# Mutating a nanobody against ribosomal protein bL21

The target was the bacterial large ribosomal subunit protein bL21.

Target sequence: MYAIVEAGGKQHKVEVGQRVLVERIWPEAEAGTQVTFDRVLLVRTDQAVRLGNPTVAGATVKATVLRPLRGEKVIVFKKKRRKQYRRTKGHRQNLFEVRIDAIEA

Starting nanobody sequence: QVQLQESGGGLVQAGGSLRLSCAASGRTISRYTIGWFRQAPGKEREFVTAIGFSGGSTNYADSVKGRFTISRDNAKNTAYLQMNSLKPEDTAVYYCAGSNWYSLGPNGPYDYWGQGTQVTVSS

Every structure and binding outcome here is a prediction from a modelled interface, not a measurement.

## Trial 1: F53I, S54R and Y102W

Set against the starting nanobody, the combination of F53I, S54R and Y102W was predicted to bind far worse. In the binder's CDR2 loop, Phe53 and Ser54 had hydrogen-bonded to target Glu28, while Tyr102 in CDR3 had rested against target Trp26, Pro27, Glu28 and Val35. The variant could not be placed reliably, and no single mutation could be blamed. The starting design remained the parent sequence, the base for further mutations.

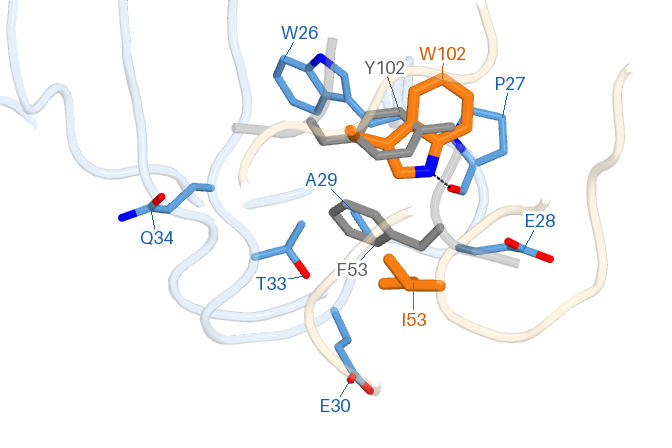
Y102W and F53I near target Trp26, Glu28 and Thr33, with old side chains gray, new ones orange and target residues blue. Throughout, dashed lines are the polar contacts of just the one model drawn; the text goes by what most predictions agree on, which may be fewer bonds.

## Trial 2: F53Y, G55N and Y102R

Here F53Y, G55N and Y102R together sharply lowered predicted binding and were dropped. All three binder positions had bordered target Glu28, though Gly55 only grazed it. More polar side chains may have disturbed the packing there, but no dependable structure emerged to show how.

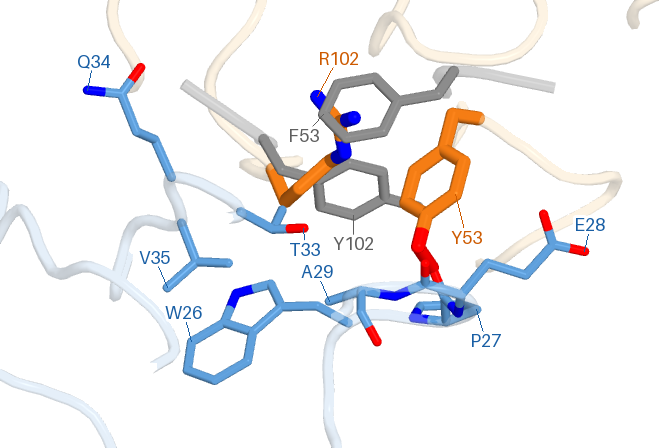
Y102R and F53Y beside target Trp26, Glu28 and Thr33.

## Trial 3: W101Y

The binder with W101Y was expected to hold the target more tightly than the parent sequence. In CDR3, Trp101 had covered the target strand residues Gln34, Val35, Thr36, Lys62 and Ala63. Tyrosine kept all but Ala63 and added a hydrogen bond to Gln34, while binder Tyr102 lost touch with target Val35. The smaller aromatic ring may have fitted this surface better. W101Y was carried forward.

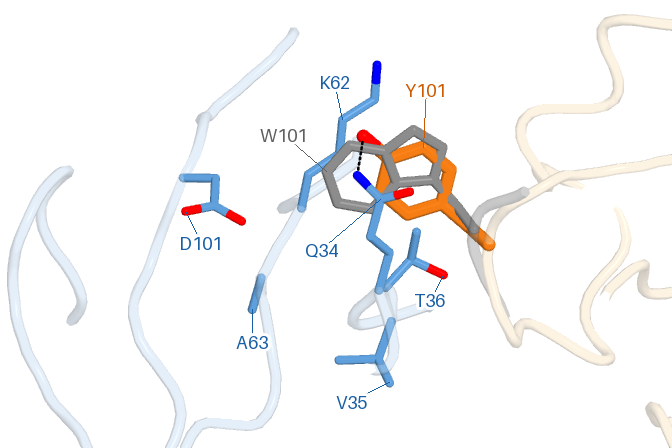
W101Y against target Gln34, Val35, Thr36, Lys62 and Ala63.

## Trial 4: S103N, L104F and G105F

Our model suggested that S103N, L104F and G105F severely hindered recognition of the target. Binder Ser103 had hydrogen-bonded to target Thr36 and Asp38, and its neighbours Leu104 and Gly105 had brushed Asp38. Enlarging three consecutive CDR3 residues may have crowded the loop, though the variant's placement was too uncertain to tell. None was kept.

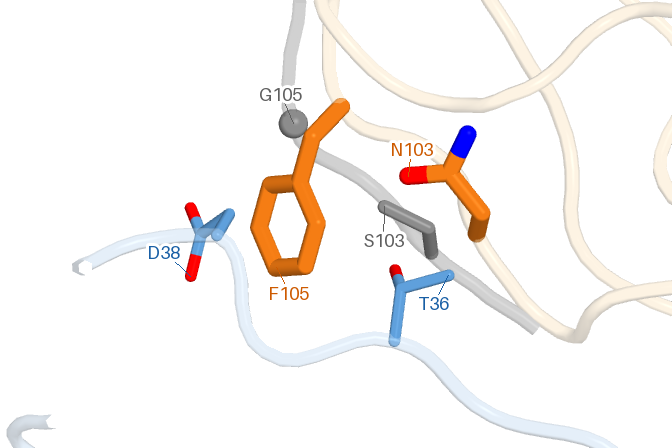
S103N and G105F near target Thr36 and Asp38.

## Trial 5: Y102R

Within the binder, Y102R alone greatly decreased predicted affinity and was discarded. Tyr102 had lain against target Trp26, Pro27 and Glu28, hydrogen-bonding to Glu28 and, backbone to backbone, to Gln34. Arginine gave no trustworthy complex. Despite the nearby acid, this spot probably preferred a largely nonpolar side chain to a flexible, charged one.

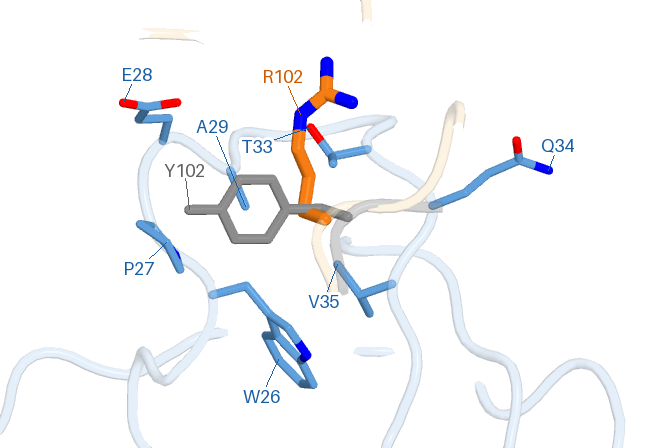
Y102R beside target Trp26, Pro27, Glu28 and Gln34.

## Trial 6: L104W

The binder was changed by L104W, and a large predicted loss of binding followed. Leu104 in CDR3 had only skimmed target Asp38, and the variant had no clear binding arrangement, so the contacts did not explain the loss. Leucine stayed.

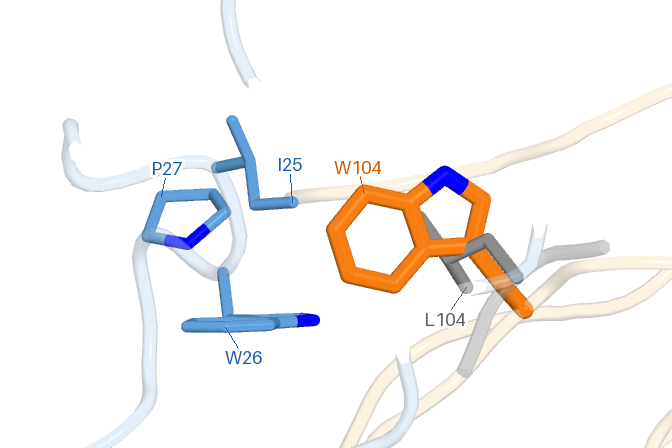
L104W with target Ile25, Trp26 and Pro27.

## Trial 7: G52S, S54R and Y102I

Compared with the parent sequence, a variant carrying G52S, S54R and Y102I was predicted to bind better. Binder Ser52 hydrogen-bonded to target Glu28, which glycine had hardly reached. Arg54 kept its backbone bond to that glutamate and traded serine's side-chain bond for packing. Binder Ile102 nestled against target Trp26, Glu28, Ala29 and Thr33, giving up tyrosine's Pro27 contact and Glu28 hydrogen bond but pairing its backbone with Thr36 as well as Gln34.

Elsewhere, the backbone of binder Gly55 gained a bond to target Glu28 as that of Ser57 lost its own. Binder Phe53 left target Thr33, and binder Asn107 engaged target Gly58 and Ala59. Serine's hydroxyl and isoleucine's preference for strand geometry may both have helped, but the credit could not be divided. All three mutations joined the parent sequence.

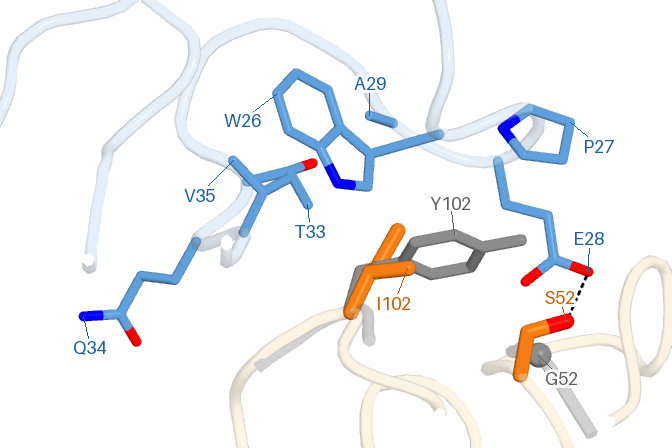
Y102I and G52S among target Trp26, Glu28, Ala29 and Thr33.

## Trial 8: Y101P

Here Y101P steeply lowered computed binding, leaving no credible complex. Binder Tyr101 had spanned target Gln34, Val35, Thr36 and Lys62. Proline lacks both an aromatic ring and a backbone NH, so it may have removed packing and distorted the loop at once. Tyrosine was retained.

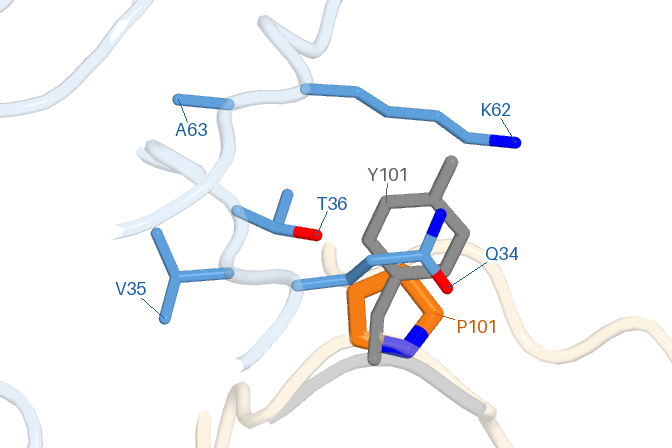
Y101P facing target Gln34, Val35, Thr36 and Lys62.

## Trial 9: G108L

With G108L, the binder was expected to grip the target far less tightly than the parent sequence. Gly108 in CDR3 had made only glancing contact with target Thr36, Asp38 and Thr60. Leucine's contacts could not be established, but the loop may have needed glycine's small size or backbone freedom. The mutation was set aside.

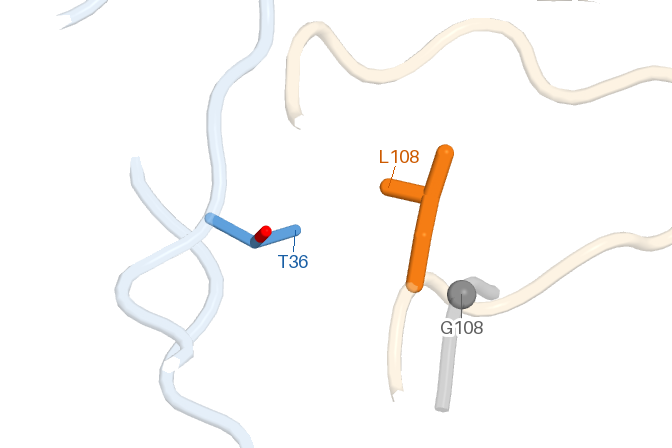
G108L next to target Thr36.

## Trial 10: G56R

Our model suggested that G56R enhanced recognition of the target. This CDR2 position kept its backbone hydrogen bond to target Glu28 and now also laid a side chain against it. The added surface probably helped, and a positive charge near the acid may have contributed, although no salt bridge appeared. G56R entered the parent sequence.

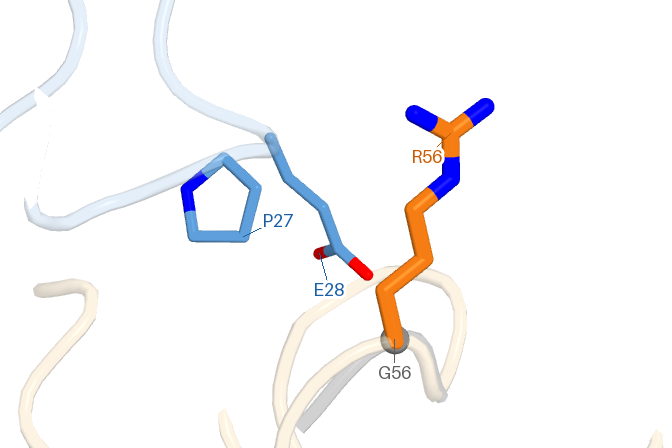
G56R alongside target Pro27 and Glu28.

## Trial 11: G108E

Within the binder, G108E drastically decreased predicted affinity and was not kept. Gly108 had sat at the fringe of target Thr36, Asp38 and Thr60, and the variant's position was unresolved. Repulsion from Asp38 was possible, but neutral leucine had also fared badly, pointing more toward a need for glycine itself.

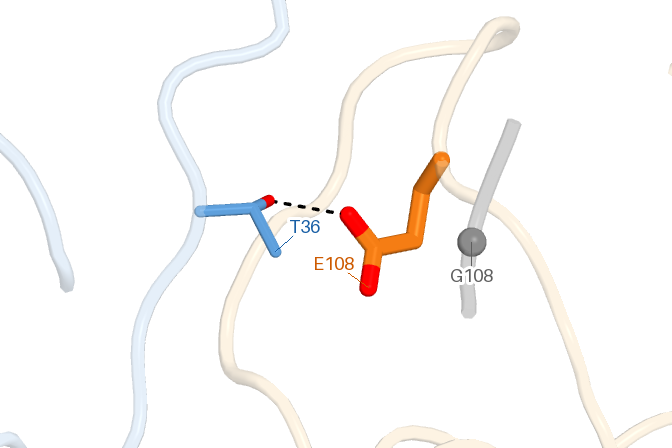
G108E next to target Thr36.

## Trial 12: Y101L

The binder received Y101L, and the predicted result was severe impairment. Tyr101 had hydrogen-bonded to target Gln34 and covered Val35, Thr36 and Lys62, whereas leucine yielded no reliable arrangement. Hydrophobicity alone seemed a poor substitute for a broad, flat ring. The parent sequence stood.

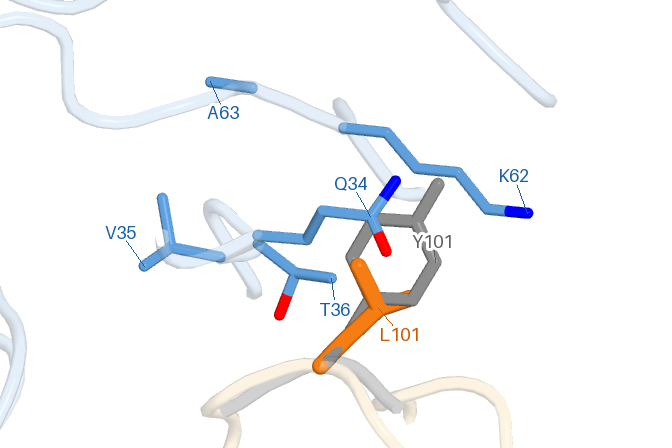
Y101L facing target Gln34, Val35, Thr36 and Lys62.

## Trial 13: Y101N, S103E and N107F

Relative to the parent sequence, Y101N, S103E and N107F together came out far worse in the prediction. They removed the binder's ring beside target Gln34, put an acid where serine had bonded to target Asp38, and replaced the amide that had bonded to target Ala59. With no convincing complex, any of these could have been responsible, and all were dropped.

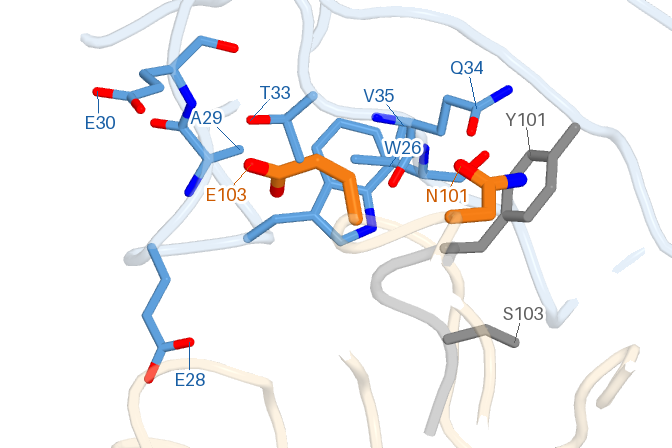
Y101N and S103E laid onto the parent sequence's pose, with target Trp26, Glu28, Gln34 and Val35.

## Trial 14: S103V

Here S103V raised predicted binding. Valine gave up serine's hydrogen bonds to target Thr36 and Asp38 but still leaned on Thr36, and the backbone of binder Gly108 gained a bond to target Thr60. The hydroxyl was apparently dispensable, and a branched, strand-favoring residue may have steadied CDR3. S103V was carried forward.

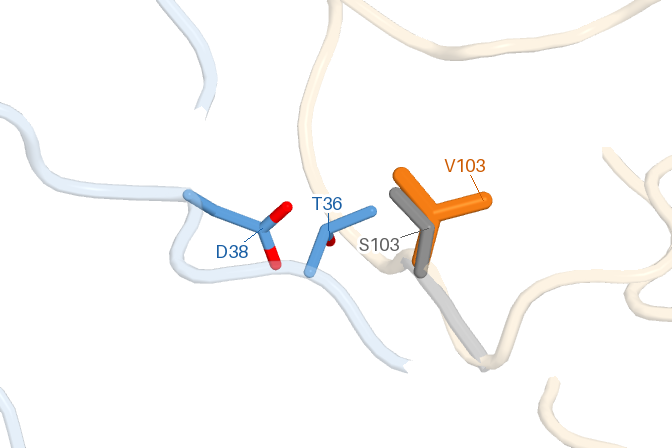
S103V beside target Thr36 and Asp38.

## Trial 15: R56K

The binder with R56K was expected to bind about as tightly as the parent sequence. Like arginine, lysine lay along target Pro27 and Glu28 and preserved the backbone bond to Glu28. Either long, basic side chain seemed to serve, and Arg56 stayed.

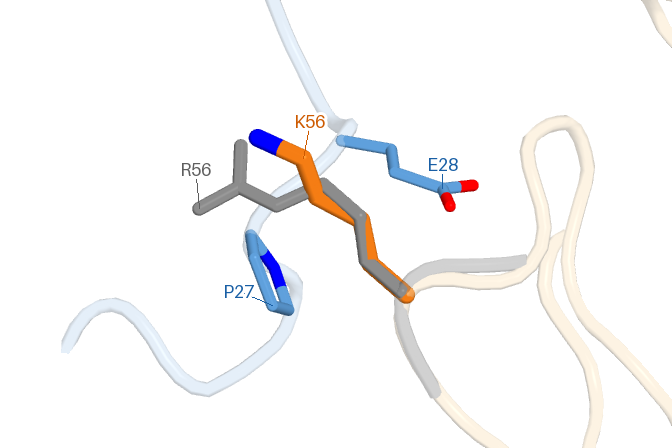
R56K alongside target Pro27 and Glu28.

## Trial 16: N107S

Our model suggested that N107S left recognition essentially unaffected. Binder Asn107 had touched target Gly58 and Ala59 and hydrogen-bonded to the Ala59 backbone. Serine lost the packing on Ala59 but bonded to both backbones, perhaps an even trade. The parent sequence kept asparagine.

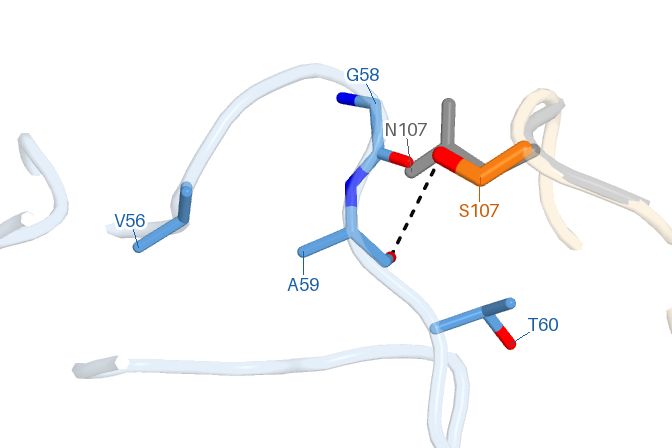
N107S near target Val56, Gly58, Ala59 and Thr60.

## Trial 17: Y101F

Within the binder, Y101F did not appreciably alter predicted affinity. Phenylalanine lost the hydrogen bond to target Gln34 but preserved the packing across Gln34, Val35, Thr36 and Lys62. This suggested that tyrosine's earlier advantage over tryptophan owed more to ring fit than to its hydroxyl. Tyr101 remained.

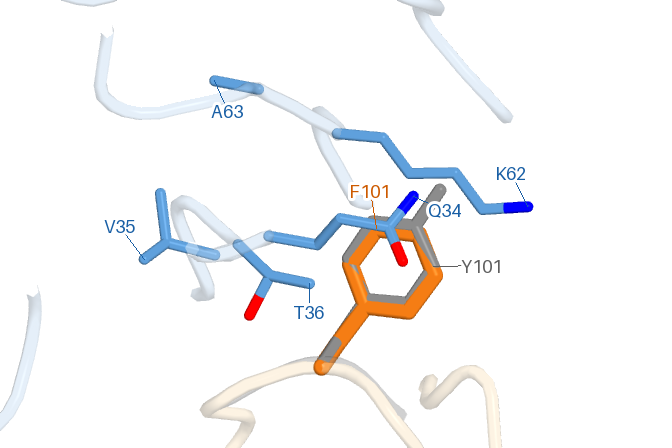
Y101F against target Gln34, Val35, Thr36 and Lys62.

## Trial 18: G105Y

The binder was changed by G105Y, and modelled binding fell steeply. Gly105 in CDR3 had hydrogen-bonded through its backbone to target Asp38. A bulky ring may have prevented that close approach, though the variant could not be positioned with confidence. Glycine was retained.

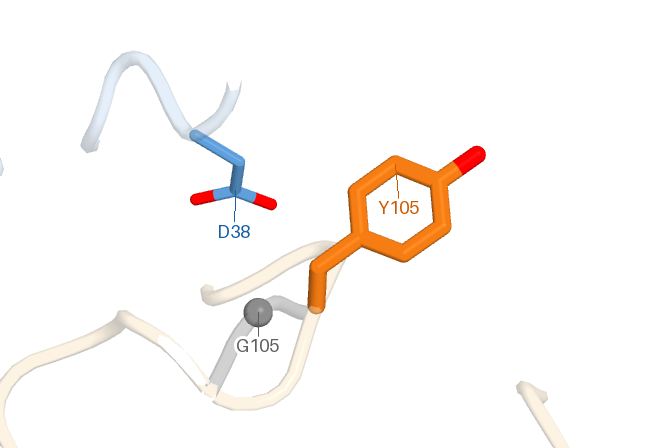
G105Y near target Asp38.

## The resulting design

The best design came from trial 14 and carried G52S, S54R, G56R, W101Y, Y102I and S103V. It was predicted to bind far better than the starting nanobody, with a confidently modelled interface.

Final sequence: QVQLQESGGGLVQAGGSLRLSCAASGRTISRYTIGWFRQAPGKEREFVTAISFRGRSTNYADSVKGRFTISRDNAKNTAYLQMNSLKPEDTAVYYCAGSNYIVLGPNGPYDYWGQGTQVTVSS

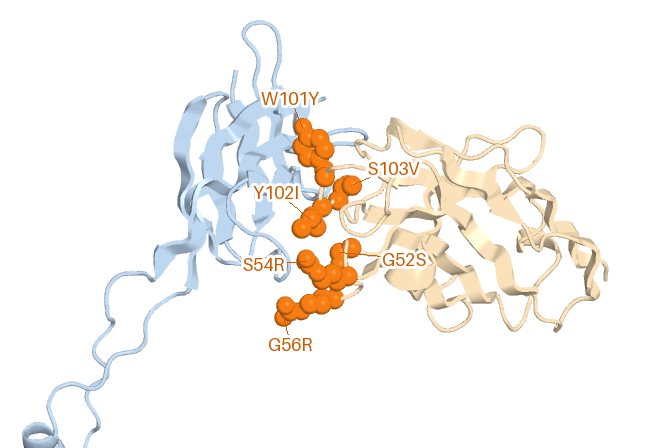
The whole final complex, with the target pale blue, the binder pale orange and side chains that differ from the start as orange spheres.

## What bL21 wanted from a binder

The predictions favored a CDR2 that cradled target Glu28, using binder Ser52 and the backbone of residues 53 to 56. At binder position 56, arginine improved on glycine, and lysine did about as well as arginine.

In CDR3, they favored tyrosine or phenylalanine at 101, lying across target Gln34 to Thr36 and Lys62. Isoleucine at 102, introduced with other mutations, packed beside target Trp26 and paired with the target strand, and valine suited 103. Further along the binder, asparagine or serine at 107 could hydrogen-bond to the target backbone around Ala59.

The predictions argued against proline or leucine at binder position 101, arginine at 102, tryptophan at 104, tyrosine at 105, and leucine or glutamate at 108. Light contact did not imply room for a larger side chain: among the variants tried, binder Leu104, Gly105 and Gly108 were best left as they were.